Shaping a minibinder against a DNA starvation protection protein

A lone tryptophan sits at one edge of this site, alongside a histidine, two phenylalanines, several leucines and a loop rich in acidic residues. The target is the DNA starvation/stationary phase protection protein from the Terrabacteria group, and the binder is a helical miniprotein of 69 residues. Every structure and binding effect here is computed, with none measured.

Target sequence: MKQTELMNKYVADLAVLNVKFHNLHWNVVGENFETVHVYIEKLYDDLFLKFDEVAERIKMLGEFPKASLASYLELTTIEELDNKDYAIEETFKILQVELKTLKQMAHDIRLLADDNDDFVTVALMEDHIGAYDKEIWFIKQTLK

Starting binder: MSSSSAERLRKKAAALAMFAIVQLDYPDDAREARRFAERLVETIEDRESAKAALTEFDRAVEEIRRRRQ

The predicted pose of the binder on its target:
């Protein structure tokens, strides 16, 4: 897969994951609700910033980023959550899986960018990978 | 009504519509956009109608944003 094709899929996946994290933000139930509620808000705000960064980087590379909901429908492989209550532990497990998925996506883009001597995209993906690693570690410590 | 594949398309389209809705700054605008999304998602029977619904929804959100300028 070409670098910018994978970057456009990352944009689409970030869009759907923003909503998935909003679902968890609204529907998490249990002890420590308020702390988890606020933590998930921080996470989906960070995903939106990354969504914008990746789309703008595609533009800087001389291509038009996918910029419509219909195009995201075509690209994303992220599965939606049902609109129901989610226990705290279940919520953290879902968040961890998706952050690992995002980390793998950023890693794969980084490898292609490195092969293309696109060192600015390498640096951007390394920033994303580092951010995901930090959150995966926080969740791991929370789950024990 | 449609099959389980149409239901999966409705869920994905609803999620993508919600992505646009959560970016709106005003609660009244988000409520209006959500009502549009609910109606449009119900029309989805296949991939073509899903794309059409999301395209129409994008236009509705653009109109809502334009009114704030």
């Amino acid at each position: 897969m070409k670098q910018t094709e994978l970057m456009n899929k990352y944009v689409a996946d970030l869009a759907v994951l923003n909503v998935k994290f909003h679902n968890l933000h609204w529907n998490v139930v249990g002890e420590n609700f308020e702390t988890v509620h606020v933590y998930i808000e921080k996470l989906y705000d960070d995903l939106f910033l990354k969504f914008d960064e990746v789309a703008e980087r595609i533009k800087m590379l001389g291509e038009f980023p996918k910029a419509s909901l219909a195009s995201y429908l075509e690209l994303t492989t992220i599965e939606e959550l049902d609109n129901k209550d989610y226990a705290i532990e279940e919520t953290f497990k879902i968040l961890q899986v998706e952050l690992k998925t995002l980390k793998q996506m950023a890693h794969d883009i980084r490898l292609l960018a490195d092969d293309n001597d696109d060192f600015v995209t390498v640096a951007l993906m390394e920033d994303h990978i580092g951010a995901y690693d930090k959150e995966i570690w926080f969740i791991k410590q929370t789950l024990k | 009504m449609s099959s389980s594949s149409a239901e999966r398309l409705r869920k994905k389209a609803a999620a993508l519509a919600m992505f646009a809705i959560v970016q709106l700054d005003y609660p009244d605008d988000a409520r209006e956009a959500r009502r549009f999304a609910e109606r449009l998602v119900e029309t989805i029977e296949d991939r073509e109608s899903a794309k059409a619904a999301l395209t129409e929804f994008d236009r509705a959100v653009e109109e809502i944003r334009r009114r704030r300028q």

The binder meets the target with helices 1 and 3. Each variant makes replacements in the current lead, initially the starting binder, and is compared with it.

Q: What follows from E to S at position 7 and A to H at position 60, where neither residue steadily touches the target?

A: The ranking is essentially unchanged, and the starting binder stays. The new side chains also lie outside the interface.

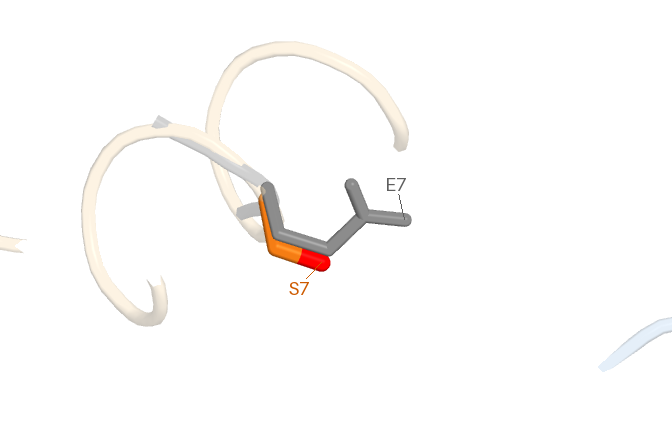
E to S at position 7, with no target residue near enough to draw; close-ups show old side chains gray, new ones orange and target residues blue. Only one of the repeated predictions is pictured each time, with dashes for its possible hydrogen bonds; the text counts only contacts that most of the models share.

Q: Q23 rests on target F48, R47 pairs with target E74, and L54 covers target L69, A70 and L73. What about Q to Y at position 23, R to W at position 47 and L to I at position 54?

A: This variant ranks far lower. Y23 adds a hydrogen bond to target N18 and W47 lies against L73 and E74, but the salt bridge disappears and I54 misses L73. Those losses may outweigh the gains.

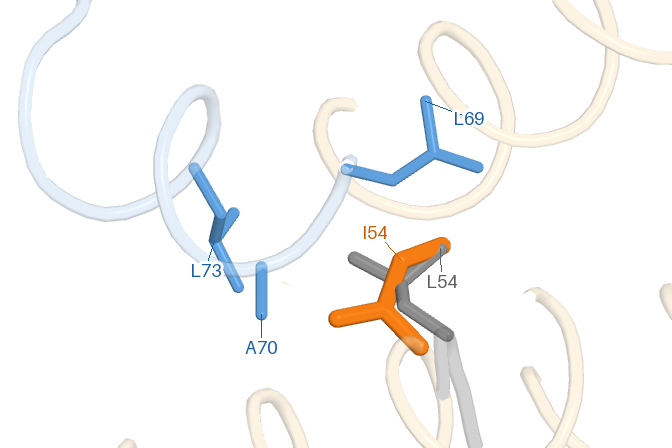
L to I at position 54, with target L69, A70 and L73.

Q: R8 has no steady partner, while V22 touches target H22 and W26. How do R to S at position 8 and V to A at position 22 fare?

A: They are predicted to impair binding severely, and no reliable pose emerges. Alanine is probably too small to cover the two rings.

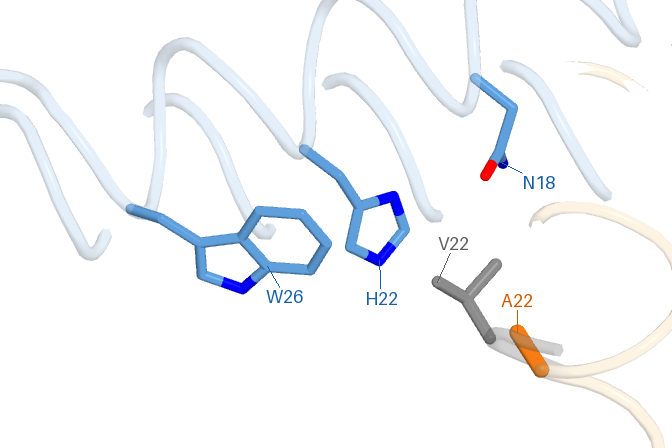
V to A at position 22, with target N18, H22 and W26.

Q: V22 meets those rings, and K51 touches target A70 and forms a salt bridge with E74. What comes of V to L at position 22 and K to L at position 51?

A: The predicted effect is positive, making this the current lead. L22 contacts target H22, L51 adds target L73, and binder A20 reaches target L69. Extra nonpolar contact may compensate for losing the salt bridges from positions 47 and 51.

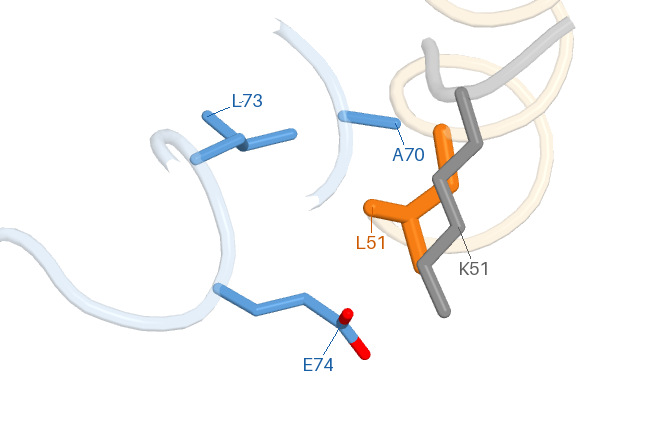
K to L at position 51, with target A70, L73 and E74.

Q: P27, in helix 2, has no steady contact, while D58 touches target S68 and L69 and hydrogen-bonds to the L69 backbone. What about P to E at position 27 and D to E at position 58?

A: The pair is expected to enhance affinity and is carried forward. E58 keeps the same contacts, E27 makes no steady ones, and binder K12 gains a hydrogen bond to the target T76 backbone. Glutamate suits helices better than proline or aspartate, which may help.

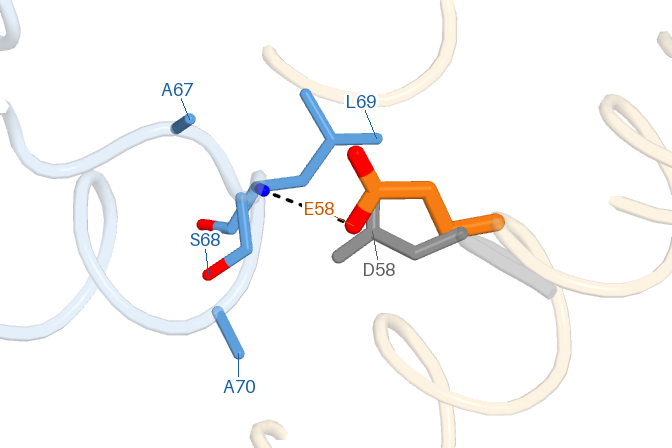
D to E at position 58, with target A67, S68, L69 and A70.

Q: A13 grazes target L73, and F57 lies against target L69. What happens with A to V at position 13 and F to D at position 57?

A: The ranking falls sharply, with no dependable placement. Aspartate probably makes a poor neighbour for leucine, though valine could also crowd the interface.

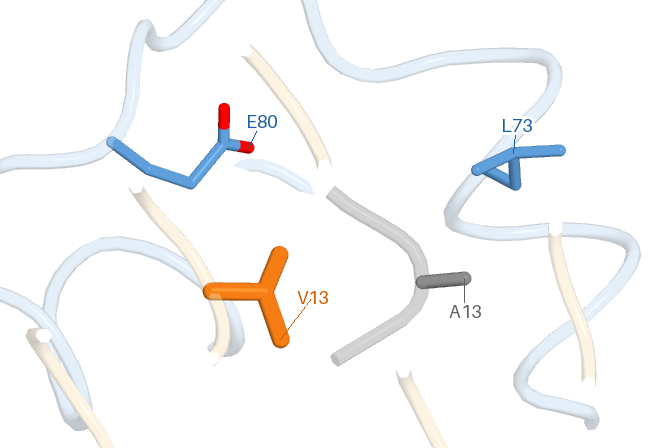
A to V at position 13, overlaid on the earlier pose, with target L73 and E80.

Q: K12 touches target L73, T76 and E80, and L22 now meets both target H22 and W26. What do K to M at position 12 and L to Y at position 22 do?

A: They are predicted to diminish binding. Y22 adds target V19, while M12 shifts to target V16, E79 and E80. Losing the T76 hydrogen bond and a positive charge beside the acidic loop may be the cost.

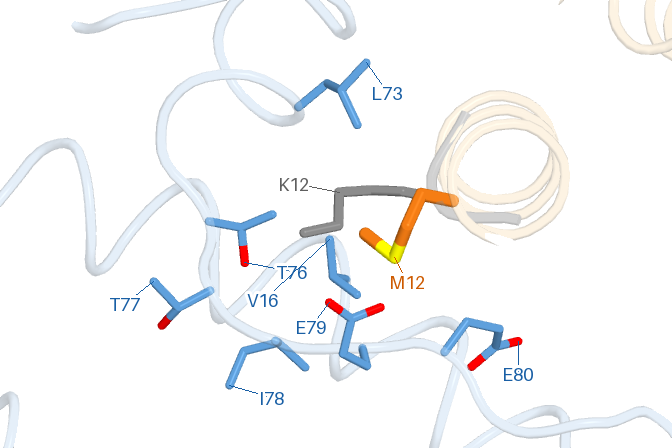
K to M at position 12, with target V16, L73 and T76 through E80.

Q: With A13 skimming target L73 and L22 against target H22 and W26, how do A to H at position 13 and L to Q at position 22 compare?

A: The predicted effect is strongly negative, and the pose is uncertain. Glutamine may be too polar for the rings, or histidine too bulky for its spot.

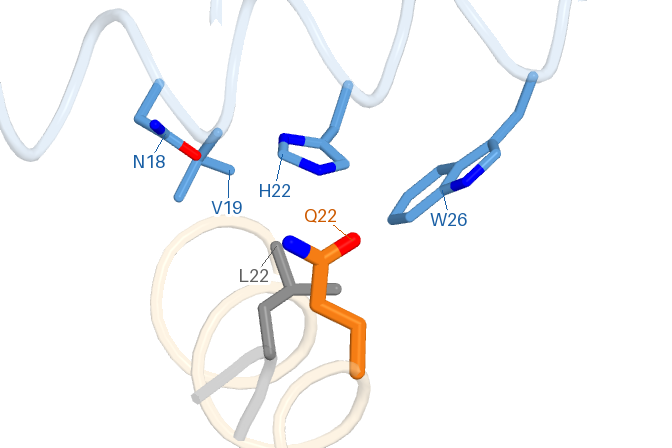
L to Q at position 22, with target N18, V19, H22 and W26.

Q: A20 only brushes target L69, and Q23 rests on target F48. What about A to W at position 20 and Q to I at position 23?

A: These are expected to reduce affinity greatly. Tryptophan gains no real contact, and isoleucine scarcely reaches F48. Such modest contact changes don't explain so large a drop.

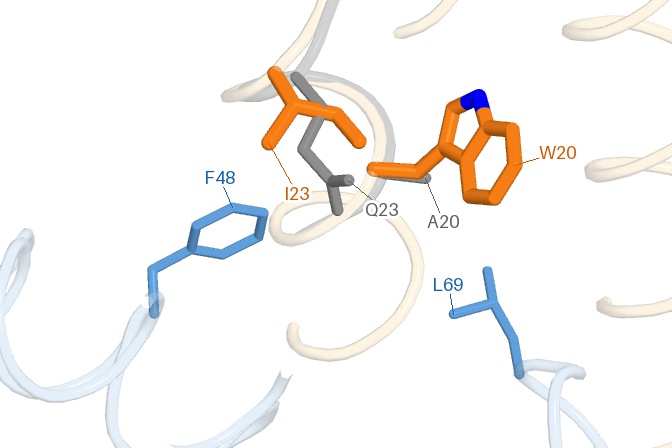
Q to I at position 23 and A to W at position 20, with target F48 and L69.

Q: R8 grazes target E79 and E80, L16 nestles among target V16, L69, Y72 and L73, and A17 skims L69. What follows from R to K at position 8, L to R at position 16 and A to R at position 17?

A: The variant ranks much lower and finds no convincing pose. Putting a charge into the nonpolar pocket around position 16 is the likeliest cause.

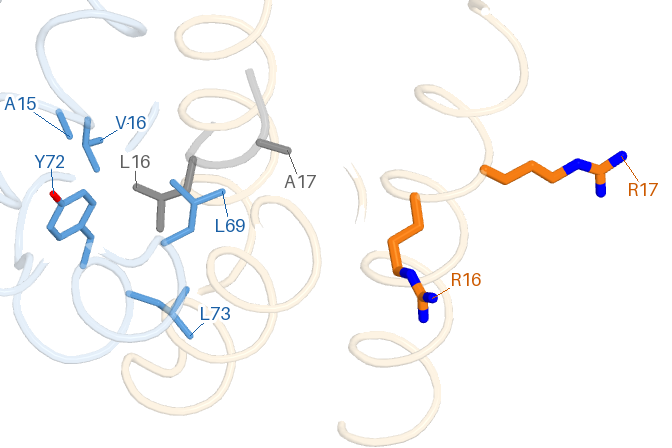
L to R at position 16 and A to R at position 17, overlaid on the earlier pose, with target A15, V16, L69, Y72 and L73.

Q: L9 lightly touches target L73, and F19 sits among target A15, N18, V19, F48 and F51. How do L to E at position 9 and F to Y at position 19 fare?

A: Together they are predicted to impair binding. Both keep their neighbours, but binder K12 loses its hydrogen bond and Q23 leaves F48. The added hydroxyl may fit poorly in this largely nonpolar pocket.

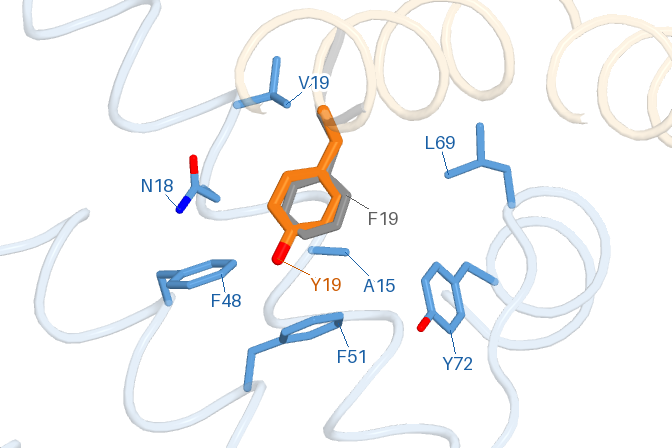
F to Y at position 19, with target A15, N18, V19, F48, F51, L69 and Y72.

Q: L54 covers target L69, A70 and L73, while E58 bonds to the L69 backbone. What about L to I at position 54 and E to R at position 58?

A: A steep loss of affinity is expected, with no trustworthy pose. Arginine cannot accept a hydrogen bond as glutamate can, and isoleucine's branching may fit less well.

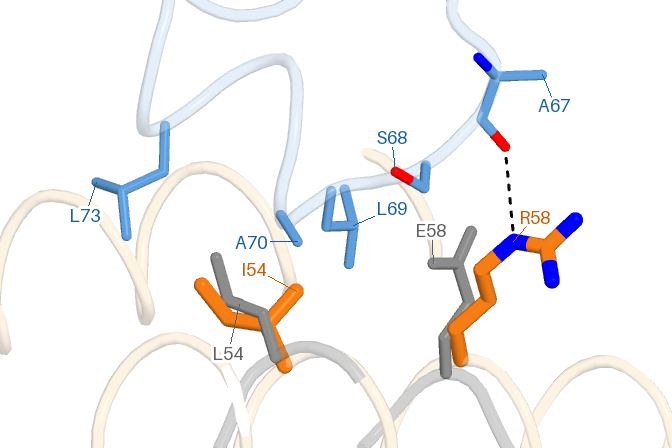
E to R at position 58 and L to I at position 54, with target A67 through A70 and L73.

Q: A6 has no steady partner, R47 contacts target E74 and its backbone, and L51 touches target A70, L73 and E74. What comes of A to L at position 6, R to F at position 47 and L to K at position 51?

A: They are predicted to boost binding, and this becomes the current lead. F47 lies against L73 and E74, K51 restores its salt bridge, and L6 stays outside the interface. Binder L9 and A15 also gain contact with target L73 and E80, respectively. The ring and lysine plausibly divide the work, one covering leucine and the other pairing with glutamate.

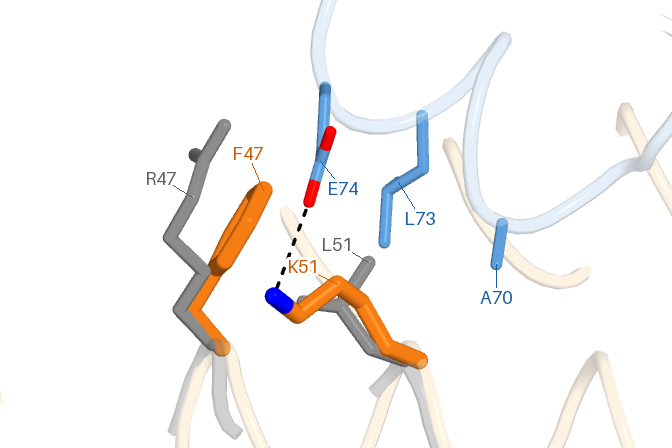
L to K at position 51 and R to F at position 47, with target A70, L73 and E74.

Q: F19 fills the pocket by target F48 and F51, A50 grazes target L73, and K51 pairs with target E74. What about F to I at position 19, A to L at position 50 and K to V at position 51?

A: The variant ranks far lower, without a credible pose. Isoleucine may underfill the pocket, and valine cannot form the salt bridge.

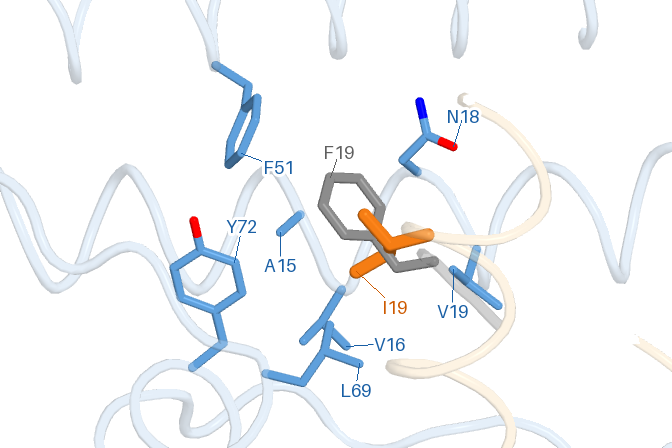
F to I at position 19, with target A15, V16, N18, V19, F51, L69 and Y72.

Q: A13 brushes target L73, L54 spans target L69, A70 and L73, and E58 holds the L69 backbone. What happens with A to S at position 13, L to I at position 54 and E to Y at position 58?

A: The predicted effect is heavily negative. S13 and I54 keep their partners, but Y58 makes no steady contact and binder F57 leaves L69. The lost backbone bond probably contributes.

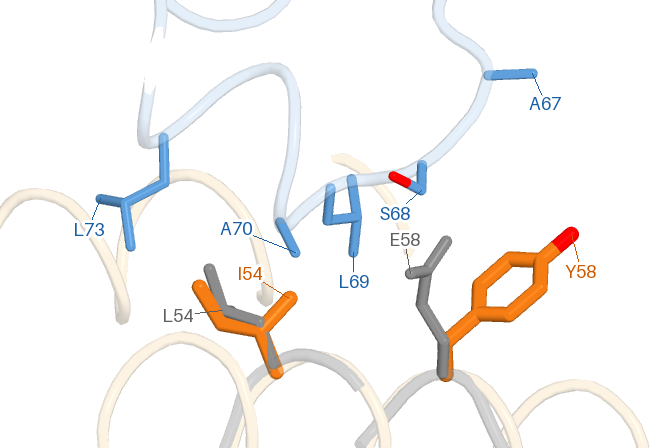
L to I at position 54 and E to Y at position 58, with target A67 through A70 and L73.

Q: A50 skims target L73, K51 pairs with target E74, and E58 meets target S68 and L69. How do A to L at position 50, K to E at position 51 and E to R at position 58 compare?

A: They are predicted to diminish binding drastically, leaving the placement unresolved. E51 would probably repel E74, and position 58 again loses its acceptor.

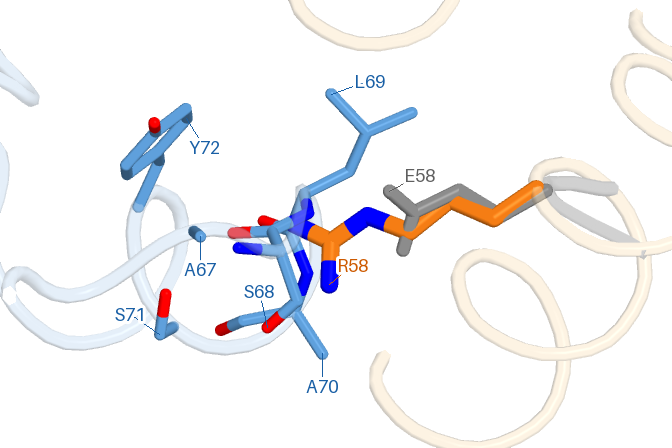
E to R at position 58, overlaid on the earlier pose, with target A67 through Y72.

Q: F47 lies on target L73 and E74, and F57 on target L69. What about F to L at position 47 and F to R at position 57?

A: The ranking drops a long way, and no firm pose is found. Removing both rings likely leaves the target's leucines poorly covered.

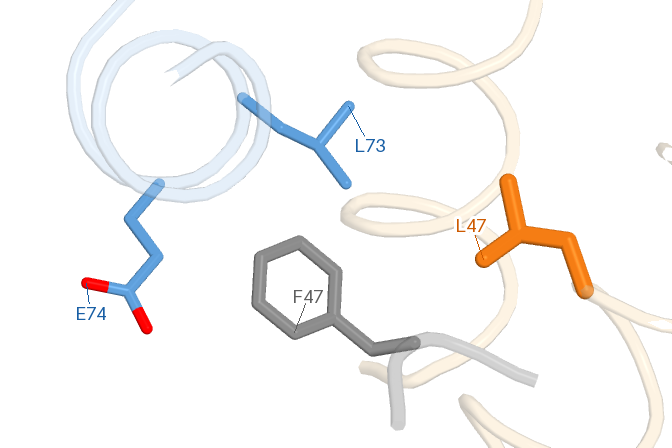
F to L at position 47, overlaid on the earlier pose, with target L73 and E74.

The best design carries L6, L22, E27, F47 and E58, with K51 restored. It ranks far higher than the start, and its interface is predicted with confidence.

Final binder: MSSSSLERLRKKAAALAMFAILQLDYEDDAREARRFAERLVETIEDFESAKAALTEFERAVEEIRRRRQ

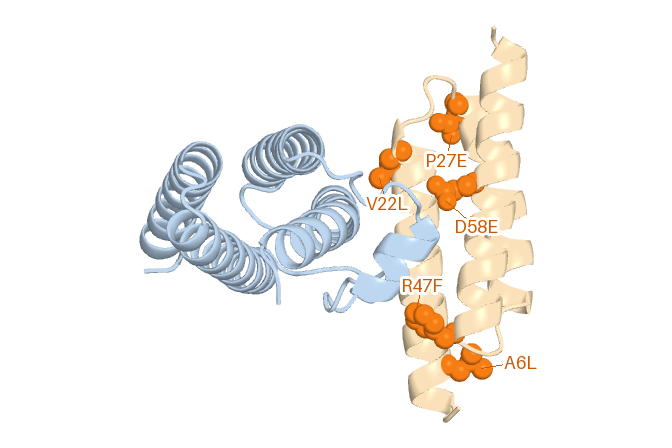
The final complex, with the target pale blue, the binder pale orange and side chains that differ from the start as orange spheres.

Since replacements came in groups, each position's role is an inference. The predictions favor a nonpolar centre: binder L16, F47, L54 and F57 around target L69 and L73, F19 by target F48 and F51, and L22 against target H22 and W26. At the rim they favor lysines at binder positions 11, 12 and 51, facing target D82, E80 and E74, and glutamate at 58 to bond with the target L69 backbone.

They disfavor variants with charges at binder positions 16 or 57, alanine or glutamine at 22, isoleucine at 54, tyrosine or isoleucine at 19, or no acid at 58. Alanine looks the safest choice at 13, 20 and 50, where larger side chains appeared only in variants that ranked lower.